The target is a PRC-barrel domain-containing protein, or possibly one domain of it, with this sequence: MTTGEAMPSIEAELYELSMPGRLLGKEVLDSRARRIGIVRSIRIAIHPTRSELIVKGAEVEFPVDFAKVDTVGTVVQLNSTVKEAEEIEVHDVIRLQKEVLDDIKSYLGAR

The starting design is a 113-residue nanobody: EVQLVESGGGVVQPGGSLRLSCVASRIILSLYPTAWYRQTPGNQRDWLATIRSSGSTNYADSVKGRFTVSRDNAKNTVYLQMNSLRPEDTALYYCRDATRGYWGQGTLVTVSS

This is the structural model for those sequences.
């Protein structure tokens, strides 16, 4: 019988979340009305169970716990700030959205 | 071109009240968060309050209980109701819409006897 540490976390990333709230490519705004990144994916972890947005920021990607999400509409509105986040410029939005699209194409174009 | 225009500033005595307005053109404010900031000479802008697209609000500790942010969707206007004003509230006040990154001219609030 193998008894050891808690089971390793099992993680999955979801690159599409349809109806009613497509998330991929949406701008993420924090509780100070700062633009902090673009949604890249959703990460679901088990042991312990967590659901997170993975946000592509200016220089780094960072997780955002779903508990911080206030609404999903034209943008993803958070109810708080995110420690890892830096404010991004309007011109970064288009660049980061293209990077997310390219990530998706890379995953799909493996065939 | 998106513009945010602040108004409603003026001179008030300590303990007084003012209501600031932020009127937007070419953007629907209810789809985005709108935040109020203030700035004194030689300092960075300080965040004060936000009304989120949902209508829920966040406040800096320094103004919680004294300031109230609200939105009138029909007028495409966000307000900052400032009560129990203190001399340290003297500043240039700005509204901000993060989706465009623009700062307006601001509206000056002076609290003095």
């Amino acid at each position: 019988m193998t008894t050891g540490e808690a089971m390793p976390s099992i993680e999955a990333e979801l690159y599409e979340l349809s109806m009613p709230g497509r998330l991929l490519g949406k701008e993420v705004l924090d509780s100070r009305a700062r633009r902090i990144g673009i949604v890249r994916s959703i990460r679901i972890a088990i042991h312990p169970t967590r659901s997170e947005l993975i946000v592509k920021g200016a220089e780094v990607e960072f997780p955002v716990d779903f508990a911080k999400v206030d609404t999903v509409g034209t943008v993803v509105q958070l109810n708080s700030t995110v420690k890892e986040a830096e404010e991004i410029e309007v011109h970064d939005v288009i660049r980061l959205q293209k990077e997310v699209l390219d990530d998706i194409k890379s995953y799909l174009g493996a065939r | 071109e998106v513009q945010l225009v602040e108004s409603g500033g003026g001179v008030v005595q300590p303990g007084g009240s003012l209501r600031l307005s932020c009127v937007a053109s070419r953007i629907i404010l209810s789809l985005y968060p709108t935040a109020w900031y203030r700035q004194t000479p030689g300092n960075q802008r300080d965040w004060l309050a936000t009304i989120r697209s949902s209508g829920s609000t966040n406040y800096a500790d320094s103004v919680k209980g004294r300031f109230t942010v609200s939105r009138d969707n029909a007028k495409n206007t966000v307000y900052l109701q400032m009560n129990s004003l203190r001399p340290e509230d003297t500043a240039l006040y700005y509204c901000r819409d993060a989706t465009r990154g623009y700062w307006g001219q601001g509206t000056l609030v002076t609290v003095s006897s």

Residues are numbered sequentially along each chain, not by an antibody scheme, and target residues are always identified as such. All structures, and all gains or losses in binding, are computer predictions rather than measurements.

The nanobody sits across several strands and loops of the target. In CDR1, Y32 and P33 lie against the target's surface, while framework residues Y37 and W47 meet target R32. CDR2 reaches target S31, D70, T71, Q77 and N79, and CDR3 contacts include target R35 and E87. Each trial alters the parent sequence, meaning the best design so far.

Problem 1. Binder S53, in CDR2, hydrogen-bonds to target T71. What does S53->T do?

Solution. Predicted binding is about the same, so the parent sequence stays. Threonine keeps the hydroxyl and the bond, and its extra methyl apparently fits.

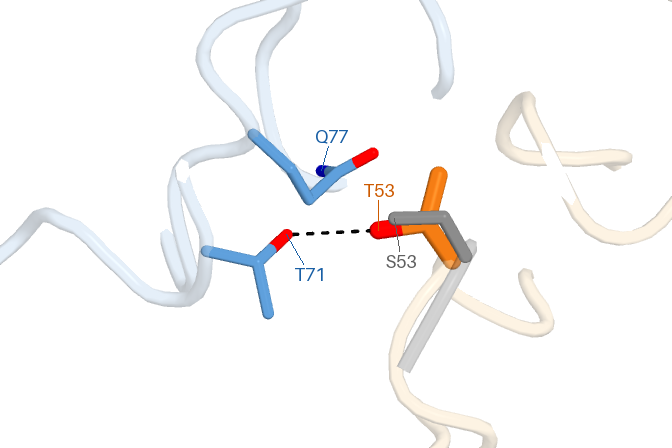
S53->T near target T71 and Q77, with the old side chain gray, the new one orange and target residues blue. Only one of the repeated predictions is pictured each time, with dashes for its possible hydrogen bonds; the discussion ignores those that don't recur across predictions.

Problem 2. In CDR2, R52 lies against target D70, Q77 and N79 and forms a salt bridge with that aspartate. How does R52->I fare?

Solution. This is expected to be a much weaker binder and is dropped. The model cannot place it reliably, probably because isoleucine lacks the charge and reach this polar patch needs.

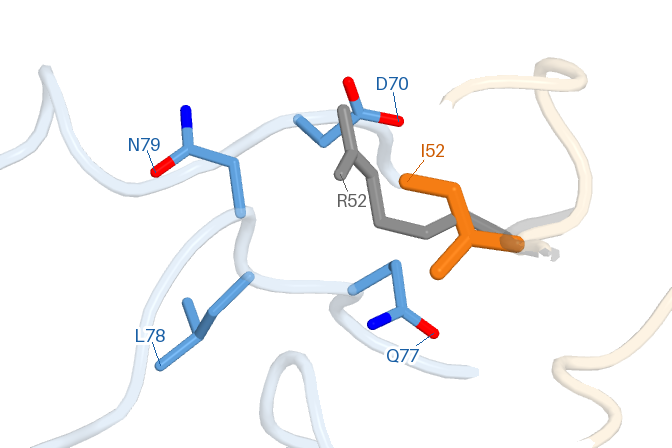
R52->I beside target D70, Q77, L78 and N79.

Problem 3. R96, in CDR3, forms a salt bridge with target E87. What follows from R96->K?

Solution. A stronger binder is expected, and it becomes the parent sequence. Lysine keeps the bridge and adds a hydrogen bond to the backbone of target A33. However, Y32 loses touch with target T74, and A98 loses its backbone bond to target R35, so the source of the gain is unclear.

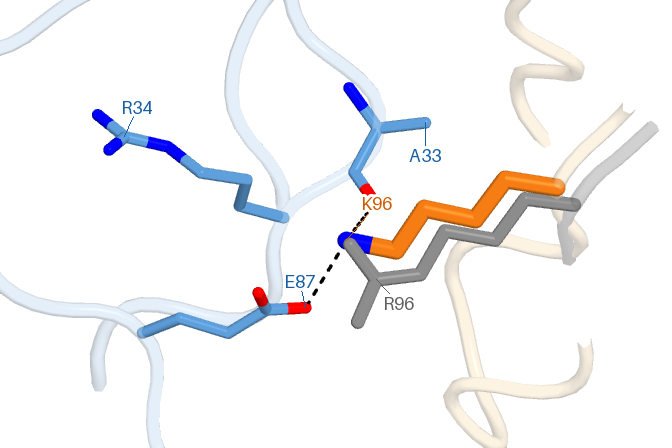
R96->K with target A33, R34 and E87.

Problem 4. L31, in CDR1, has no lasting target contact, while the backbone of T99, in CDR3, bonds to target R35. What about L31->R with T99->S?

Solution. The pair is expected to make a stronger binder, and both changes enter the parent sequence. Binder R31 also lacks a lasting contact, and S99 keeps the backbone bond. A98 regains its bond to target R35, while S53 loses its bond to target T71. CDR3 may sit better, but neither change can be credited alone.

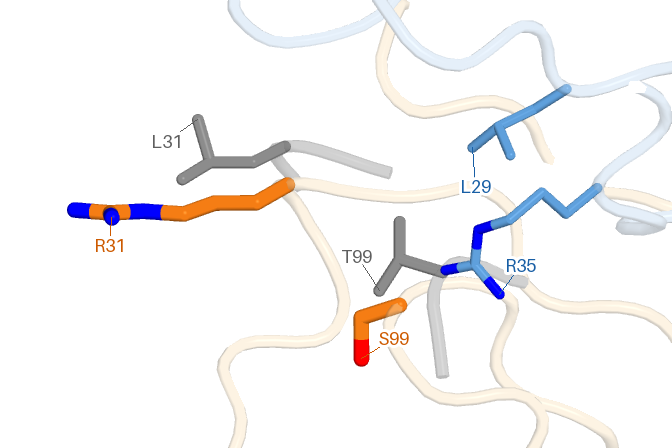
L31->R and T99->S, shown with target L29 and R35.

Problem 5. S54, in CDR2, hydrogen-bonds to target D70. What happens with S54->D?

Solution. Expect a much weaker binder, which is discarded. D54 holds no stable contact. N58 gains a bond to the backbone of target S31, but P33, T50 and R52 each lose a packing contact. Replacing a hydrogen-bond donor with a negative charge probably repels target D70.

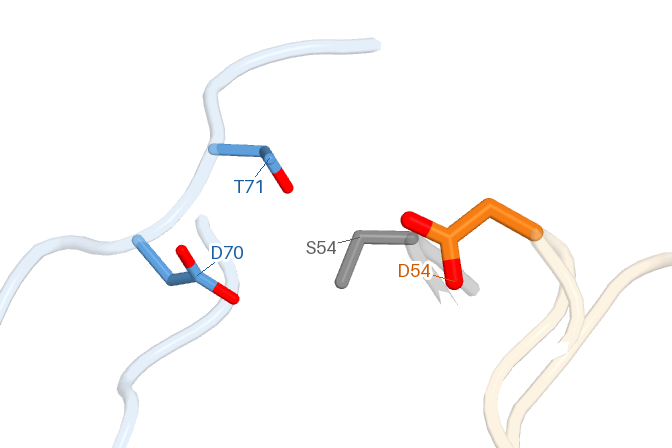
S54->D near target D70 and T71.

Problem 6. N58, in CDR2, rests on target S31 and bonds to the backbone of target N79. How does N58->S compare?

Solution. No real difference in binding is expected, and N58 stays. The shorter serine only grazes both partners, suggesting that these contacts contribute little.

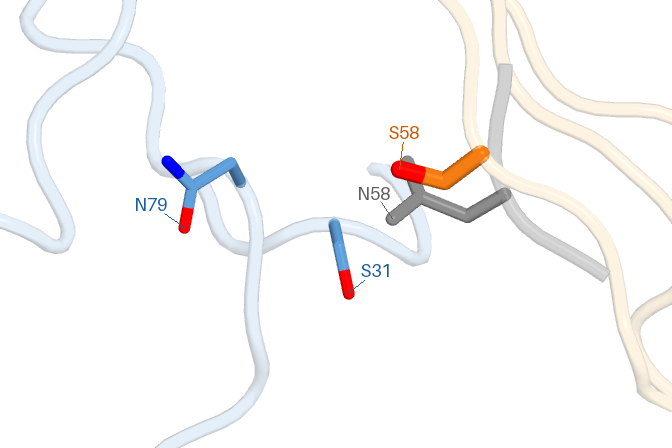
N58->S beside target S31 and N79.

Problem 7. The ring of Y32, in CDR1, lies on target V75. What does Y32->R bring?

Solution. The variant is expected to bind about equally well and is not adopted. The arginine comes near the like charge of target R35, and K96 loses its bond to target A33. These contacts do not explain why the change is tolerated.

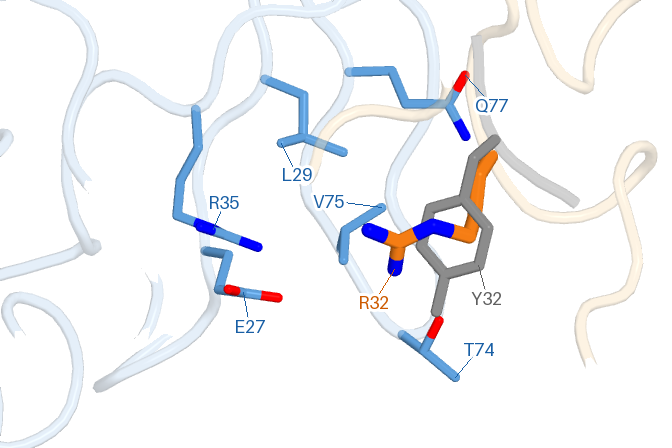
Y32->R among target E27, L29, R35, T74, V75 and Q77.

Problem 8. R100, in CDR3, only brushes target R35 and V90. What is the effect of R100->G?

Solution. Predicted binding holds level, leaving the parent sequence unchanged. Glycine is just as marginally involved, so the long side chain seems dispensable.

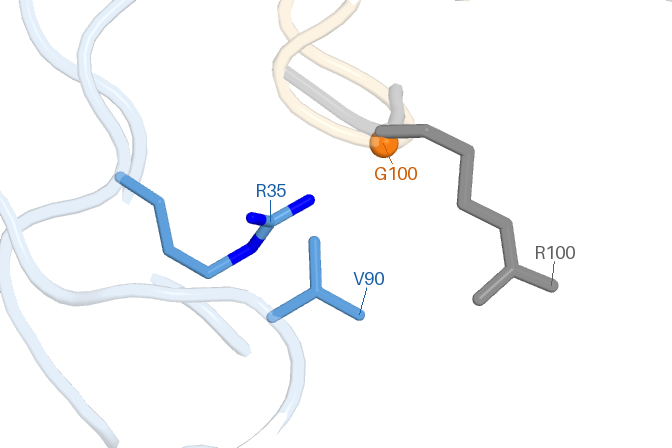
R100->G near target R35 and V90.

Problem 9. P33, in CDR1, nestles against target L29, A33 and Q77, and S54 bonds to target D70. What comes of P33->T with S54->T?

Solution. Together they give what is expected to be a much weaker binder, so neither is kept. T33 touches target A33 and bonds to target Q77 but leaves target L29. T54 merely skims target D70 and T71. Lost nonpolar packing, the lost aspartate bond, or both could be responsible.

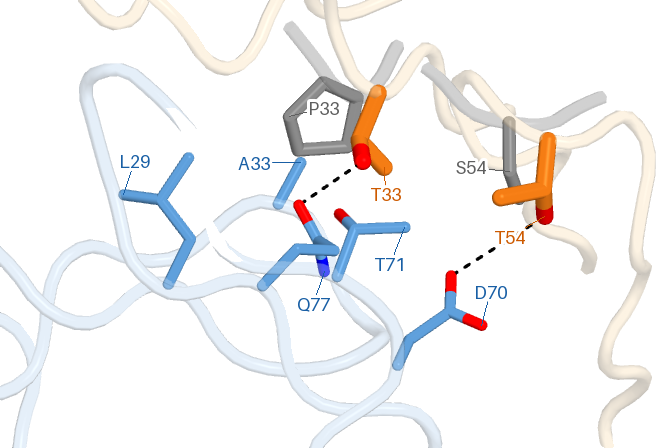
P33->T and S54->T with target L29, A33, D70, T71 and Q77.

Problem 10. P33 covers target L29, A33 and Q77, and R52 pairs with target D70. How do P33->N and R52->E fare together?

Solution. A much weaker binder is expected, and the pair is set aside. No dependable binding arrangement emerges. Glutamate would face a like charge and asparagine a partly nonpolar patch, though their effects cannot be separated.

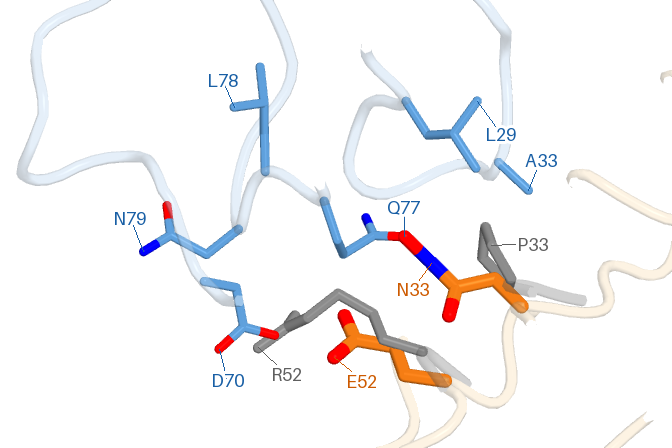
P33->N and R52->E with target L29, A33, D70, Q77, L78 and N79.

Problem 11. S54 offers its hydroxyl to target D70. What does S54->N do?

Solution. This variant is expected to be a weaker binder, so serine remains. N54 makes only glancing contact with target D70 and T71, and P33 slips off target Q77. Asparagine can donate hydrogen bonds, but probably lacks the right size and geometry here.

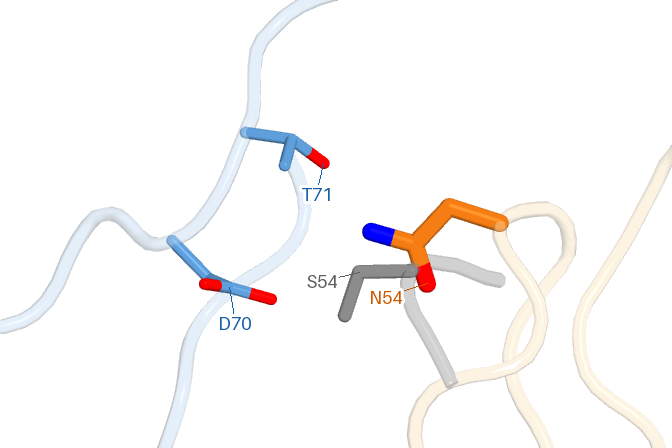
S54->N beside target D70 and T71.

Problem 12. The P33 ring meets target L29, A33 and Q77. What follows from P33->D?

Solution. It is expected to be a much weaker binder and goes no further. Its position on the target is uncertain. A charge against leucine and alanine is likely costly, and losing proline may loosen CDR1.

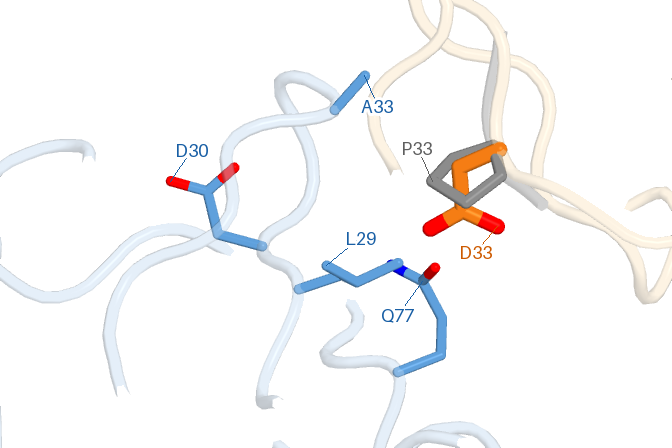
P33->D laid onto the parent sequence's pose, with target L29, D30, A33 and Q77.

Problem 13. T50, in CDR2, presses against target S31 and hydrogen-bonds to its backbone. What about T50->N?

Solution. The prediction is a much weaker binder, so T50 stays. The model finds no convincing placement. Threonine's compact shape may provide packing and bonding together in a way the longer amide cannot.

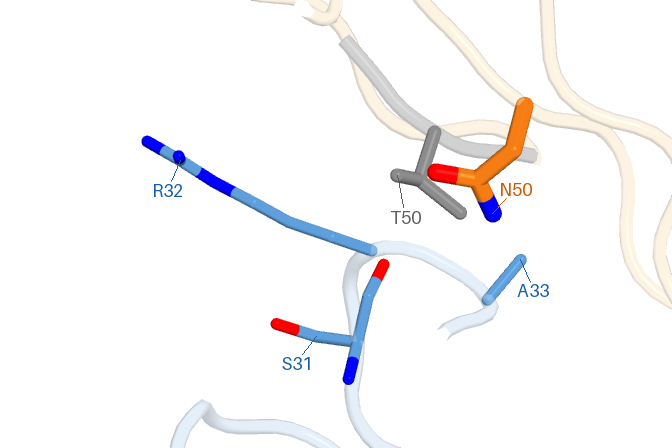
T50->N near target S31, R32 and A33.

Problem 14. S54 bonds to target D70, while R100 lightly touches target R35 and V90. What do S54->Y and R100->N produce?

Solution. The result is expected to be a weaker binder and is not kept. Y54 leans on target T71 without the aspartate bond, and N100 remains peripheral. Since position 100 tolerated glycine, the tyrosine is the likelier cause, though it is not tested alone.

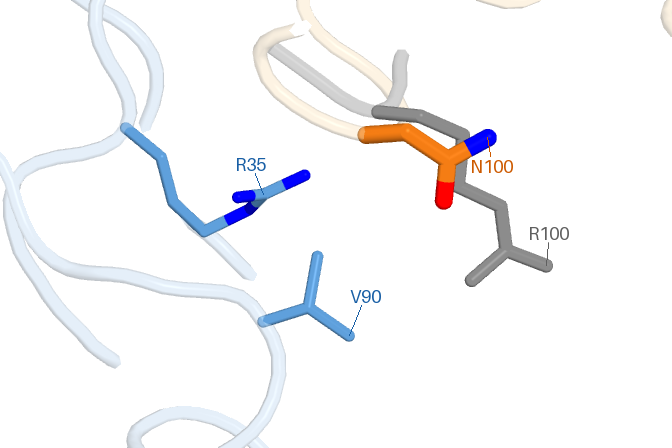
R100->N, one of the two changes, near target R35 and V90.

Problem 15. P33 sits on target L29, A33 and Q77, and S54 bonds to target D70. How does P33->D with S54->T compare?

Solution. A much weaker binder is expected, and the parent sequence stands. The complex cannot be modelled with confidence. P33->D did this alone, so the trial says little about T54.

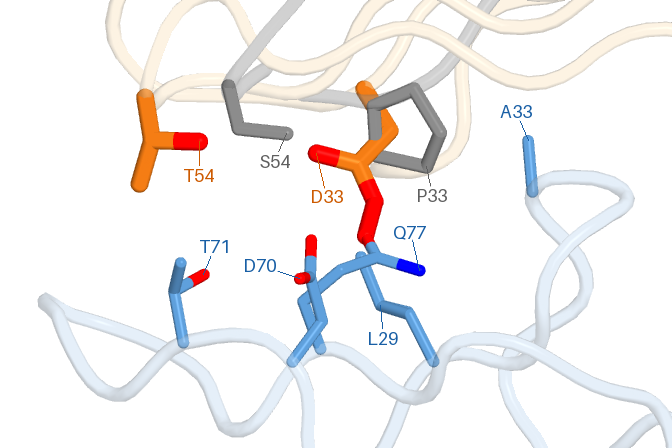
P33->D and S54->T with target L29, A33, D70, T71 and Q77.

Problem 16. K96 forms a salt bridge with target E87 and bonds to the backbone of target A33. What does K96->H do?

Solution. Histidine is expected to give a weaker binder and is passed over. It keeps the backbone bond and rests on target A33, but the salt bridge disappears. These contacts alone do not establish the cause.

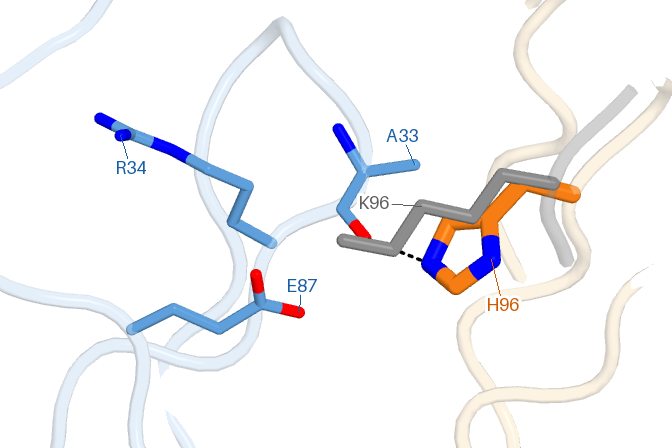
K96->H with target A33, R34 and E87.

Problem 17. K96 still links to target A33 and E87. What happens with K96->P?

Solution. This is expected to be a stronger binder and becomes the parent sequence. P96 has no persistent target contact, so the salt bridge appears unnecessary and contacts do not explain the gain. Proline restricts the backbone and may hold CDR3 in a suitable shape, which histidine would not.

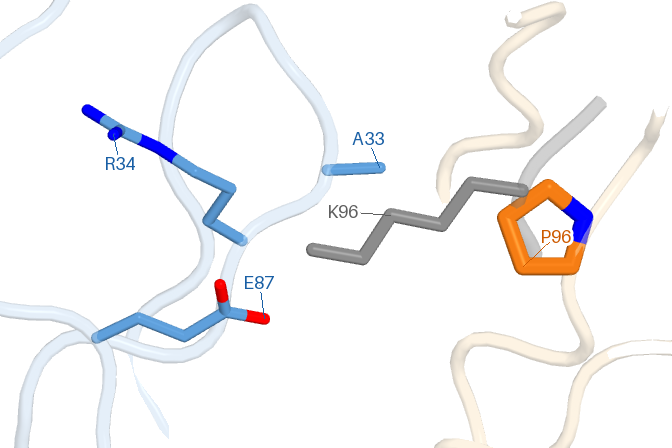
K96->P with target A33, R34 and E87.

Problem 18. Y32 now lies on target T74 and V75, and S54 bonds to target D70. What comes of Y32->N with S54->Y?

Solution. The combination is expected to be a much weaker binder and is dropped. No reliable arrangement is found. Losing both the ring's packing and the serine's bond may be too much, but the blame cannot be divided.

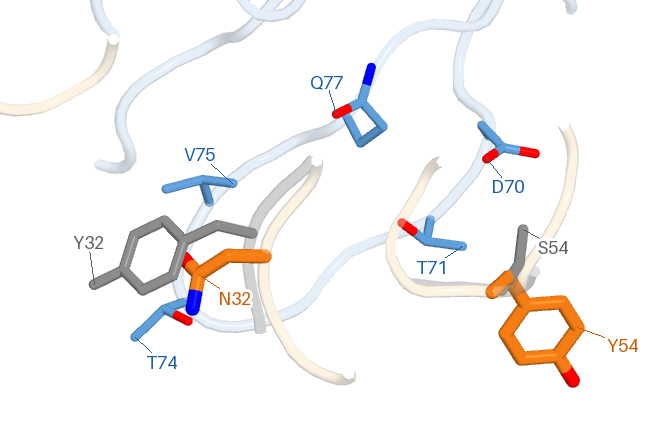
Y32->N and S54->Y with target D70, T71, T74, V75 and Q77.

Problem 19. P33 fits against target L29, A33 and Q77. How does P33->Q fare?

Solution. Expect a much weaker binder, with no trustworthy placement, so P33 stays. Even an uncharged polar side chain seems unable to replace the compact, rigid ring.

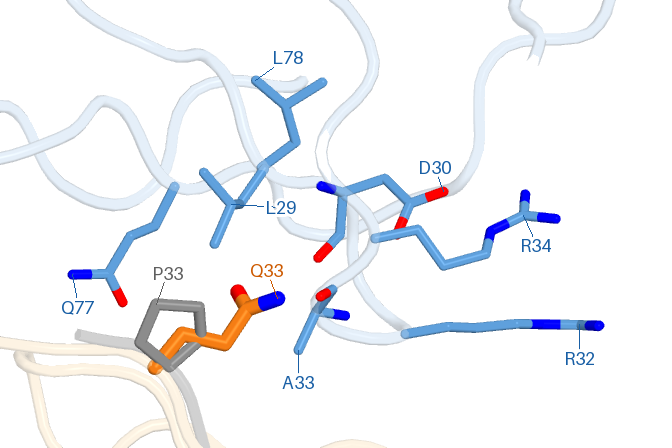
P33->Q laid onto the parent sequence's pose, with target L29, D30, R32, A33, R34, Q77 and L78.

The best design comes from trial 17 and differs from the start by L31->R, R96->P and T99->S. It is expected to be a much stronger binder than the starting design, and its interface is predicted with confidence. Its sequence is: EVQLVESGGGVVQPGGSLRLSCVASRIILSRYPTAWYRQTPGNQRDWLATIRSSGSTNYADSVKGRFTVSRDNAKNTVYLQMNSLRPEDTALYYCPDASRGYWGQGTLVTVSS

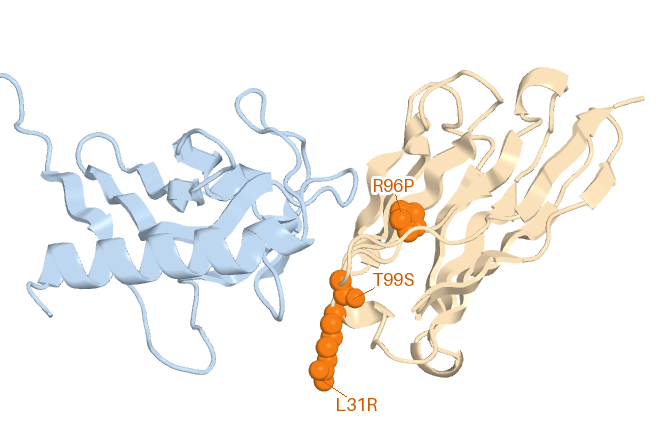
The final complex, with the target pale blue, the binder pale orange and side chains that differ from the start as orange spheres.

For this target, the predictions favor a compact nonpolar proline at binder position 33, against target L29, A33 and Q77, and threonine at 50, against target S31. Around target D70 they favor the long, positive R52 and the small hydroxyl of S54. In the final model, S56 also bonds to that aspartate and S53 to target Q77. In CDR3, the backbones of A98 and S99 hold target R35, and proline at 96 is preferred to a salt bridge. Framework Y37 and W47 still meet target R32, but are untested.

Positions 32, 53, 58 and 100 each tolerate the single change tried there. The predictions argue against polar or charged replacements for P33, asparagine at 50, histidine at 96, loss of the positive charge at 52, and acidic or larger side chains at 54.